The target is a GGDEF domain-containing protein from an unclassified Blautia.

Target sequence: MLFKSYSEGEKKLEHLAFSDEVTGGINKLEFQIKYRKLCRKHIAEQYAIVMMDSVDFKIVNRNLGAKNGDKLLRYFYAVMAEALKEEDREFVTRTEMDHFFLCMKETNFQVIQERLNAIVREINTFQGMDLPKYKIRFRRGISFGDSSETDVTVIQDQARAALKNQK

Starting minibinder sequence: MTDDEKELFKDEFTQLAKENPGNGSLVKIILSIYEQFKDTASPEKMAAILKALKDDDDDALLAALRQ

A model of the two together, with the target as the first chain:
Amino acid sequence: MLFKSYSEGEKKLEHLAFSDEVTGGINKLEFQIKYRKLCRKHIAEQYAIVMMDSVDFKIVNRNLGAKNGDKLLRYFYAVMAEALKEEDREFVTRTEMDHFFLCMKETNFQVIQERLNAIVREINTFQGMDLPKYKIRFRRGISFGDSSETDVTVIQDQARAALKNQK
Amino acid sequence: MTDDEKELFKDEFTQLAKENPGNGSLVKIILSIYEQFKDTASPEKMAAILKALKDDDDDALLAALRQ
Repeated sequence: MLFKSYSEGEKKLEHLAFSDEVTGGINKLEFQIKYRKLCRKHIAEQYAIVMMDSVDFKIVNRNLGAKNGDKLLRYFYAVMAEALKEEDREFVTRTEMDHFFLCMKETNFQVIQERLNAIVREINTFQGMDLPKYKIRFRRGISFGDSSETDVTVIQDQARAALKNQK
Repeated sequence: MTDDEKELFKDEFTQLAKENPGNGSLVKIILSIYEQFKDTASPEKMAAILKALKDDDDDALLAALRQ
């Protein structure tokens, strides 16, 4: 029925307004709200804020086309989210293109890197659509939560700076 | 929502932001919510969001946003 189809379209649009249109996951507004909650509980210092972006996404996206590029981003999100523990208040968002931010309950750099390595290994097991033959690599920038700074973009900018200073 | 309802909620969200000077992250959240939902959310959803913001209840806020 046309009425039922129209009503279903309205619900889909409303859902997309609070989620990332590409991945279907949480958007940056929800990421900020969840981070602010950690700050208000005075536990943000127990968390790392990690930025990840893929090294060759433009090349991969060009070879796969826009729809398949979106599928790849959705897959990246799914693997990252599955590796995170909701019971530890961990979460991930994509802010733009291939830029992802993870909130991980870890303070030890070695443990953080090991968890990120596992995520990248799982991503590289993808056997879905026609993926390129080379391995997907990610750059990473790590910062830590600060309960006195409830604006997550300040912490995200620190992670971005760390990512860009990699040699 | 009707145009009258949109204007009413614009005033409510604007007033709530003004009542929280110096709380920049909350103000950003309040204004971002209005901008993201003003054209798509039901008046009932917007009212639930406003109540959660006024109650300073992050769990209720997330629940209302997901409804």

All structures and binding outcomes here are computed predictions, and none has been measured.

## Round 1

Under S25V/T40M/D58Q, the predicted affinity of this binder moves sharply downward. Originally, binder S25 hydrogen-bonds to target T150, binder T40 rests on target L13, and binder D58 forms salt bridges with target R36 and R40. Valine lacks the hydroxyl and glutamine the charge, so either loss could matter. The variant has no reliable placement on the target, and the starting design stays.

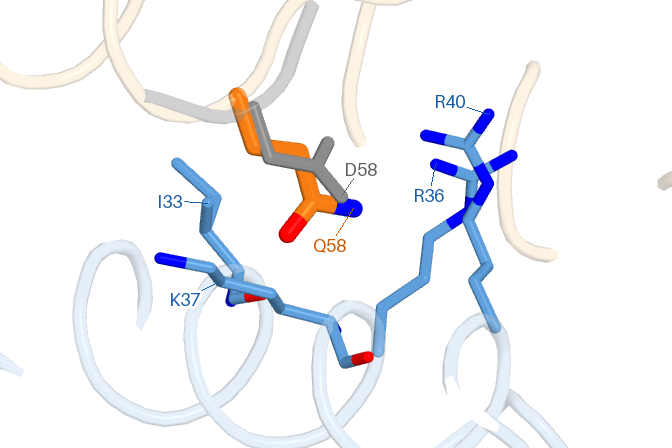
D58Q laid onto the earlier pose, with the old side chain in gray, the new one in orange, and target I33, R36, K37 and R40 in blue. In every panel, a dashed line is a polar contact in that particular model; some don't hold up in repeat predictions, and the text doesn't count them.

## Round 2

Were the binder to take on Q36N/K45Q/D58M, the expected result would be a large loss of binding. Binder Q36 only grazes the target, but K45 pairs with target E14, and D58 with the two target arginines. Neutral replacements cannot keep these salt bridges, which may be why no convincing complex emerges. The edits are dropped.

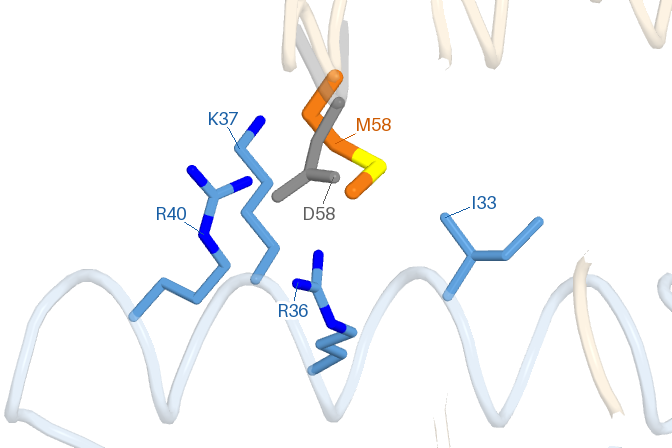
D58M on the earlier pose, beside target I33, R36, K37 and R40.

## Round 3

After L26Q/A41D, the binder is predicted to hold on about as tightly as the best design so far, which is retained. Binder Q26 hydrogen-bonds to target R36 where leucine packed, and binder D58 gains contact with target I33. However, the new loop aspartate lies near the like-charged target E10, while binder T40 and K45 lose their packing on target L13 and salt bridge to target E14, respectively. Gains and losses may cancel.

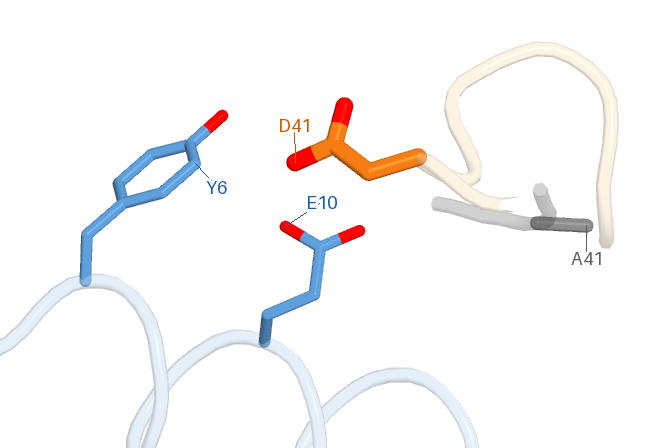
A41D near target Y6 and E10, with the old binder laid onto the new pose.

## Round 4

Under N23D/Q36N, the computed affinity moves upward. Both original residues only brush the target. Now D23, in a binder loop, forms a salt bridge with target R36, and the shorter amide of N36, in helix 2, hydrogen-bonds to the backbone of target A17. Either interaction could account for the gain, and both edits enter the best design so far.

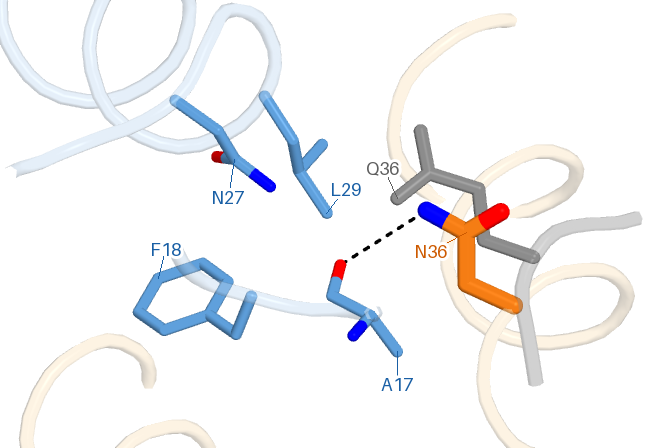
Q36N among target A17, F18, N27 and L29.

## Round 5

Were the binder to adopt E44I/D56I, the predicted result would be much weaker binding. Binder E44, in helix 3, lies against target F3, and the binder's loop residue D56 pairs with target R40. Isoleucine offers an arginine no compensating charge, a plausible cost, though the variant's position is too uncertain to check this. Neither edit is kept.

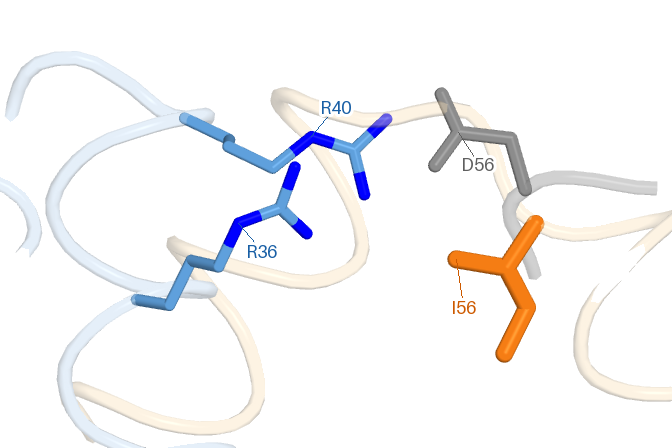
D56I on the earlier pose, next to target R36 and R40.

## Round 6

After A41E/L62V/R66M, the modelled binder holds on far more loosely than the best design so far. Binder A41 lies at the edge of target E14, where another acid could be repelled. In helix 4, L62 covers target E30 and I33, while R66 leans on target F18 and pairs with E30. Valine has less reach and methionine no charge, so all three edits are suspect. No dependable pose is found, and they are discarded.

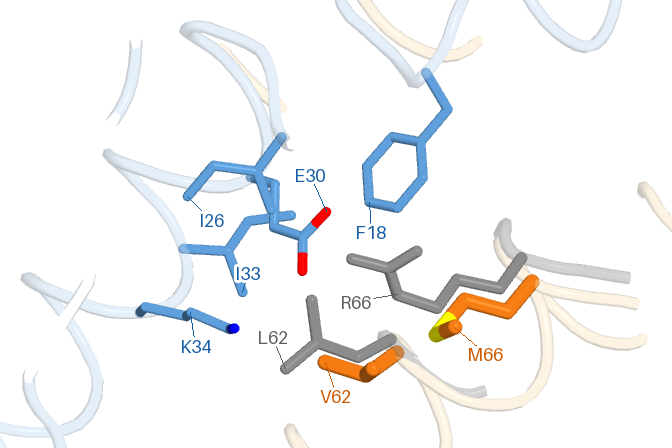
L62V/R66M on the earlier pose, facing target F18, E30, I33 and K34.

## Round 7

Under A41I/L61A, the expected affinity falls steeply. Binder L61 sits against target I33, and alanine would probably leave a gap in that nonpolar contact. A41I adds bulk to a loop that scarcely meets target E14. Without a trustworthy bound structure or a separate test, the effects cannot be told apart, and both edits are left behind.

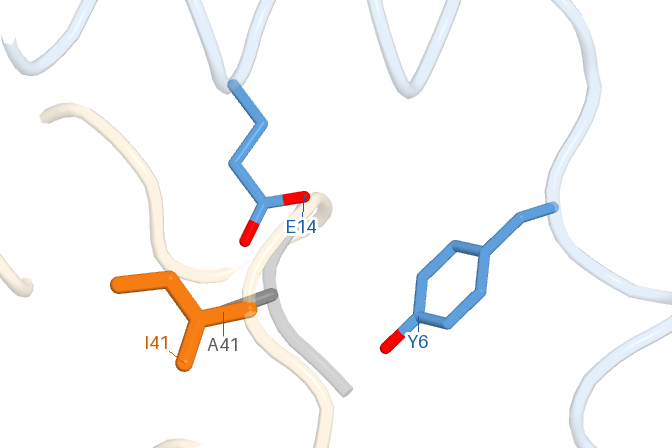
A41I on the earlier pose, near target Y6 and E14.

## Round 8

Were the binder to take on D23E/K45Y/D58Y, the computed result would be a severe loss of binding. All three positions make salt bridges: D23 to target R36, K45 to target E14, and D58 to target R36 and R40. Glutamate preserves the charge, but the tyrosines are bulky and neutral, which may suit these partners poorly. The variant cannot be placed with confidence and is set aside.

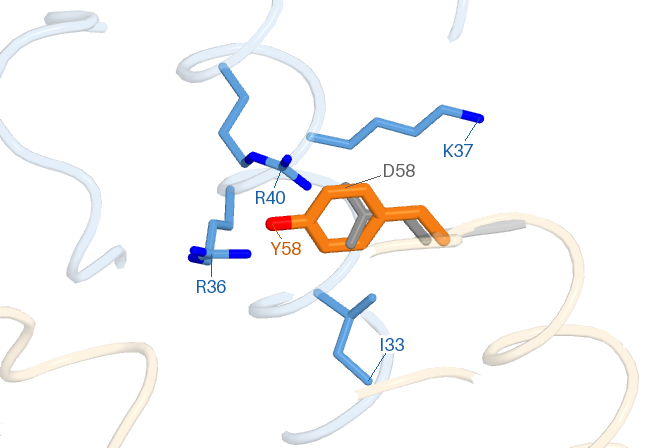
D58Y on the earlier pose, with target I33, R36, K37 and R40.

## Round 9

After K6I/L65A, the binder is expected to grip much more loosely than the best design so far. Binder position 6, in helix 1, makes no lasting target contact with either side chain. A65 still touches target F18 but offers the ring less surface than leucine, and binder I33 loses its contact with target L29. Thinner hydrophobic packing is a reasonable explanation, although K6I could act indirectly. The pair is dropped.

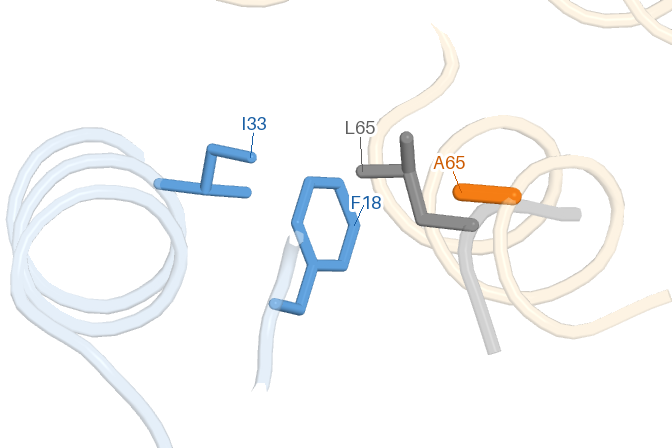
L65A beside target F18 and I33.

## Round 10

Under L8K/T40V/K45Q, the predicted affinity rises, and all three edits are carried forward. Binder position 8 has no steady target contact before or after. V40 only skims target A17, whereas threonine lay against target L13 and E14, and Q45 gives up the salt bridge to E14. Binder N36 also loses its hydrogen bond, while binder L62 gains contact with target F18. That new packing may help, but the contacts do not readily explain the improvement.

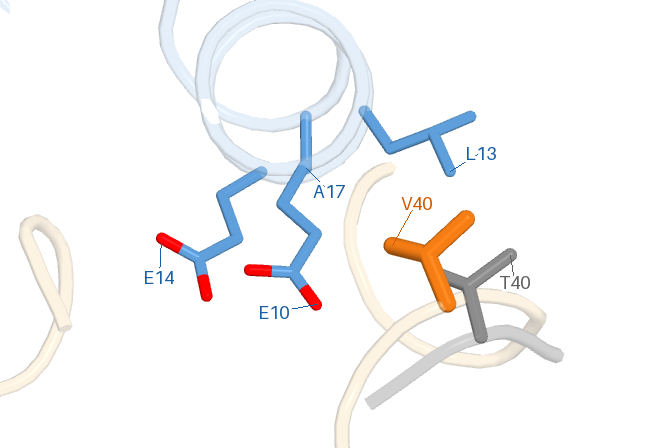
T40V with target E10, L13, E14 and A17.

## Round 11

Were the binder to acquire N36K/D56H/L62M, the modelled result would be a large drop in binding. Binder K36 now lies against target L29, which asparagine hardly reached, but H56 loses the salt bridge to target R40. M62 keeps target I33 and lets go of target F18, and binder F37 leaves that ring too. These losses seem to outweigh the added contact, and the edits are not kept.

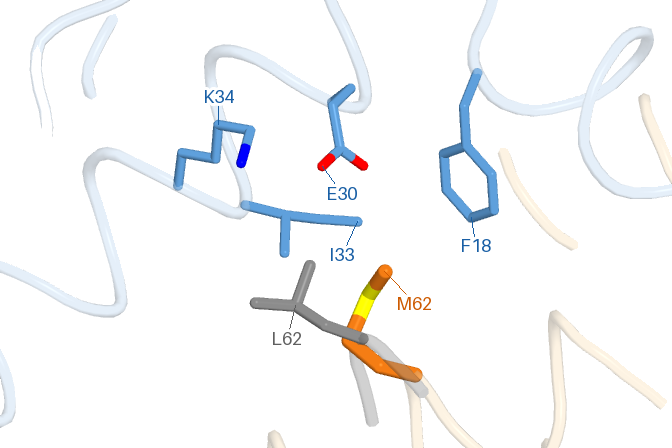
L62M facing target F18, E30, I33 and K34.

## Round 12

After D58M/L65A, the binder's predicted hold is far looser than that of the best design so far. The edits remove the acid that pairs with target R36 and R40 and shrink a leucine on target F18, and no reliable complex results. Each has already appeared in a much weaker prediction, but never alone, so their shares remain unknown. Both are discarded.

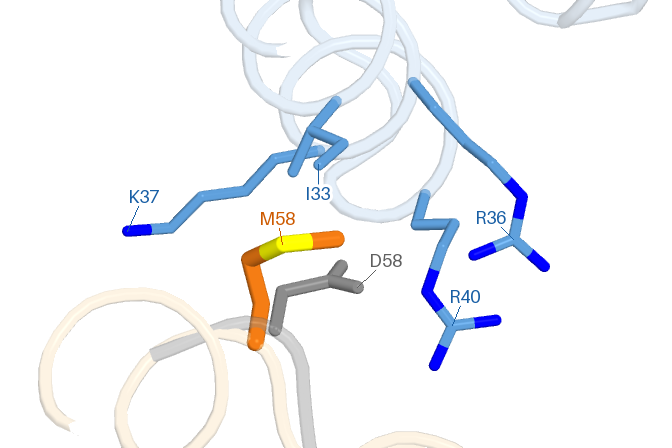
D58M overlaid on the earlier pose, among target I33, R36, K37 and R40.

## Round 13

Under L26M/R66I, the modelled affinity moves a long way downward. Binder M26 rests on target R36, as leucine did. I66, however, keeps neither arginine's packing on target F18 nor its salt bridge with target E30, and binder L62 also slips off F18. This suggests that the long, charged R66 is useful despite the nearby positive charge of target K34. The best design so far stands.

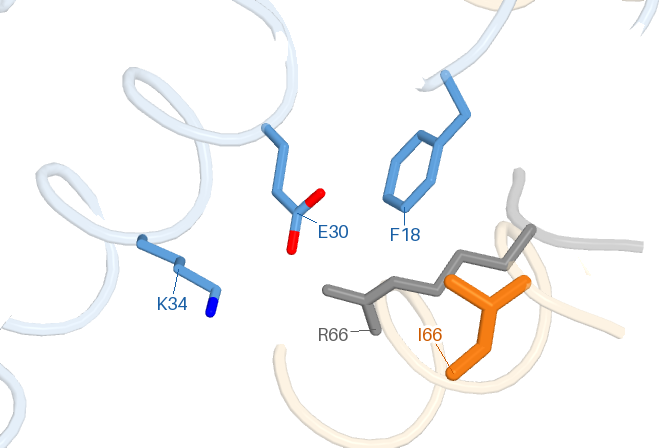
R66I with target F18, E30 and K34.

## Round 14

Were the binder to take on I29D/S32A/L62T, a major loss of binding would be expected. Binder I29 fits against target Q32 and I33, and binder L62 against target F18 and I33, while S32 merely grazes target L29. Aspartate and threonine would bring polar groups onto a largely nonpolar patch, where shedding their water is probably costly. The bound arrangement is uncertain, and the edits go no further.

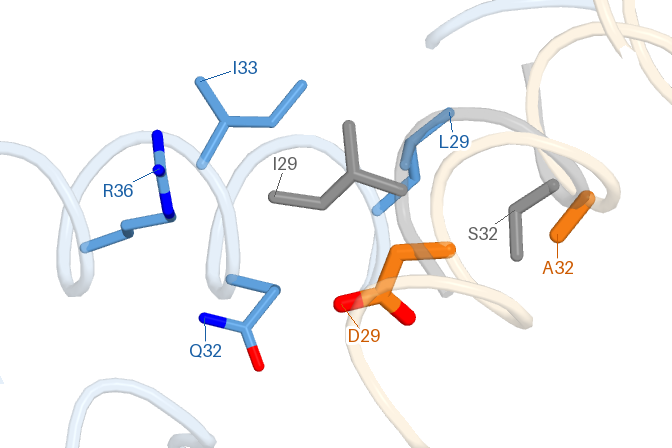
I29D/S32A on the earlier pose, beside target L29, Q32, I33 and R36.

## Round 15

After D23S/L65Q/R66K, the binder is computed to hold on much less tightly than the best design so far. Serine cannot replace D23's salt bridge with target R36, and glutamine puts a polar group where L65 meets target F18. Lysine keeps R66's charge but may not reproduce its fit against target F18 and E30. With no credible pose these remain inferences, and the variant is dropped.

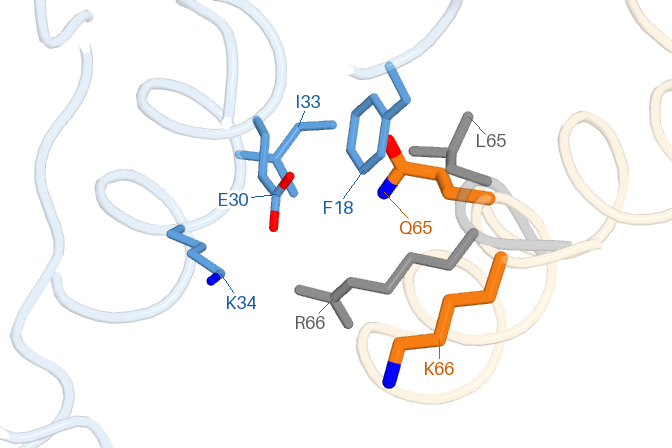
L65Q/R66K on the earlier pose, near target F18, E30, I33 and K34.

## Round 16

Under I33E, the predicted affinity moves downward. The binder's isoleucine packs against target L29, whereas glutamate finds no steady partner, and the binder shifts. Its G24 backbone gains hydrogen bonds to target Q32 and D151, but D23 loses its salt bridge to target R36 and S25 parts from target T150. This single edit suggests that a nonpolar contact here helps align the wider interface, and isoleucine stays.

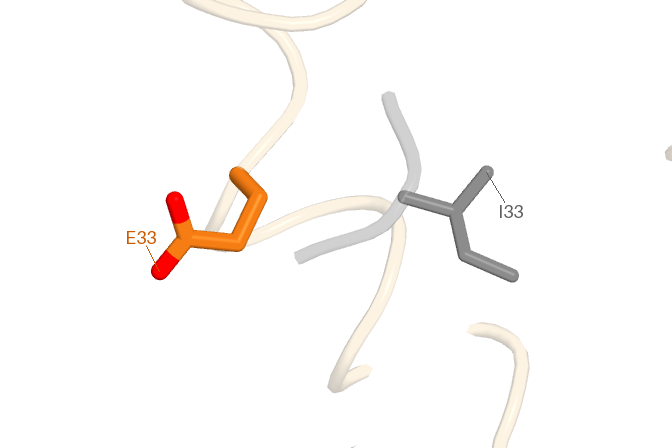
I33E with the old binder laid onto the new pose and no target residue close enough to draw.

## Round 17

Were the binder to adopt F37L/D58S/R66E, the predicted result would be far poorer binding. Binder F37 presents an aromatic ring to target A17 and F18, and D58 presents an acid to target R36 and R40. The edits remove both features, and R66E turns the attraction to target E30 into likely repulsion. Any of these could contribute, and the variant, which has no well-defined pose, is set aside.

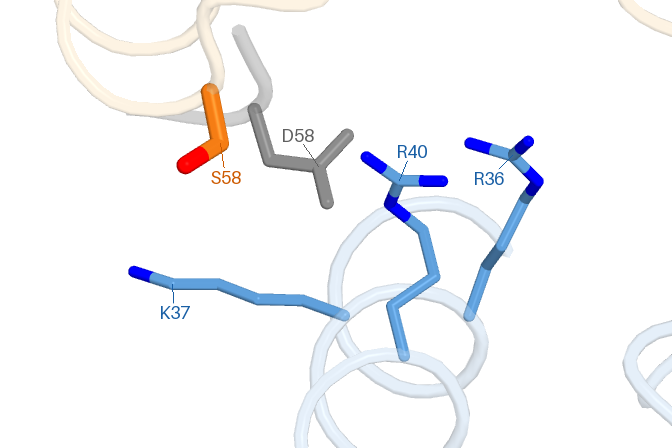
D58S on the earlier pose, alongside target R36, K37 and R40.

## Round 18

After S25G, the binder is predicted to hold on more tightly than the best design so far, and the edit is kept. In helix 2, serine hydrogen-bonds to target T150 and touches target D151. Glycine bonds to T150 through its backbone, while binder D23 and K28 gain hydrogen bonds to target T150 and T153, respectively. Removing the side chain may let its neighbours settle closer to the target.

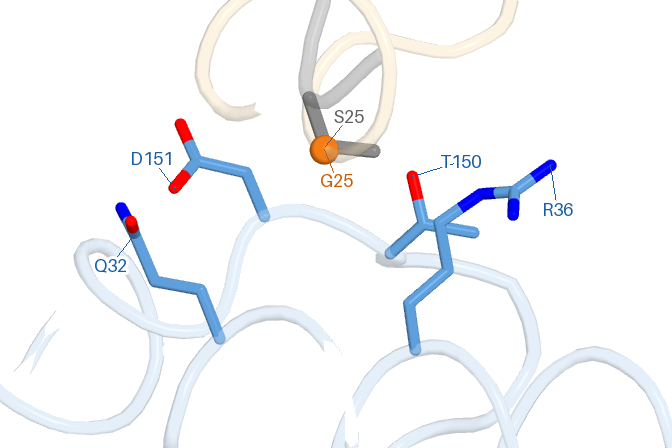
S25G among target Q32, R36, T150 and D151.

## Round 19

Under L26F, the computed affinity is essentially unchanged. The binder's phenylalanine lies against target R36, as leucine does, and the larger ring finds no new partner, which may explain why it adds nothing. Leucine is retained.

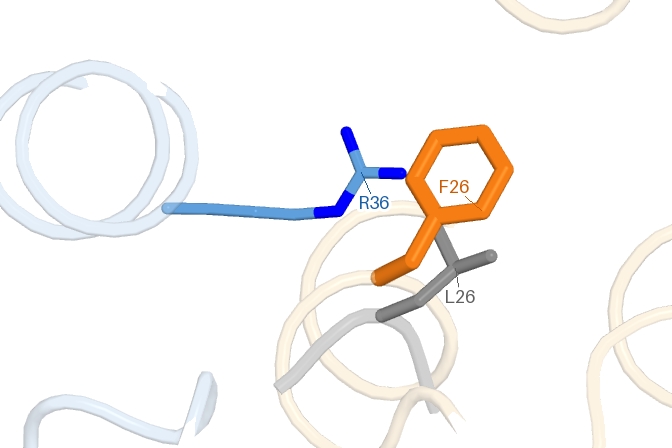
L26F next to target R36.

## The final design

The overall best design carries L8K/N23D/S25G/Q36N/T40V/K45Q. It is predicted to bind far better than the starting design, with a confidently modelled interface.

Final sequence: MTDDEKEKFKDEFTQLAKENPGDGGLVKIILSIYENFKDVASPEQMAAILKALKDDDDDALLAALRQ

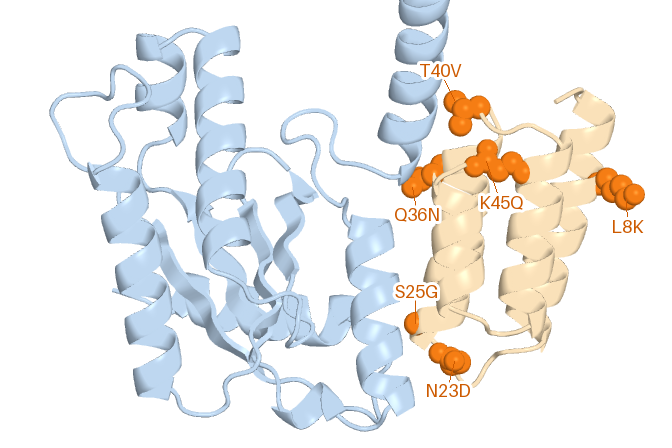
The final complex, with the target in pale blue, the binder in pale orange, and side chains that differ from the start as orange spheres.

## What this target wants

The predictions favor a nonpolar face on binder helices 2 and 4. Binder I29, L61 and L62 cover target I33, binder I33 meets target L29, and binder F37, L62 and L65 gather around target F18. Binder R66 adds both packing on F18 and a salt bridge to target E30.

Beside this face, they favor acids at binder positions 23, 56, 58 and 59, opposite the basic patch of target R36, K37 and R40. Glycine suits binder position 25 next to target T150, with binder K28 reaching target D151 and T153. Binder position 26 appears tolerant, and the salt bridge from position 45 appears dispensable.

The changes to avoid are neutralizing the binder's acids at 56 and 58, replacing R66, and shrinking the nonpolar residues or making them polar. Among these warnings, only I33E is tested alone; the rest are inferred from combined edits that weaken predicted binding.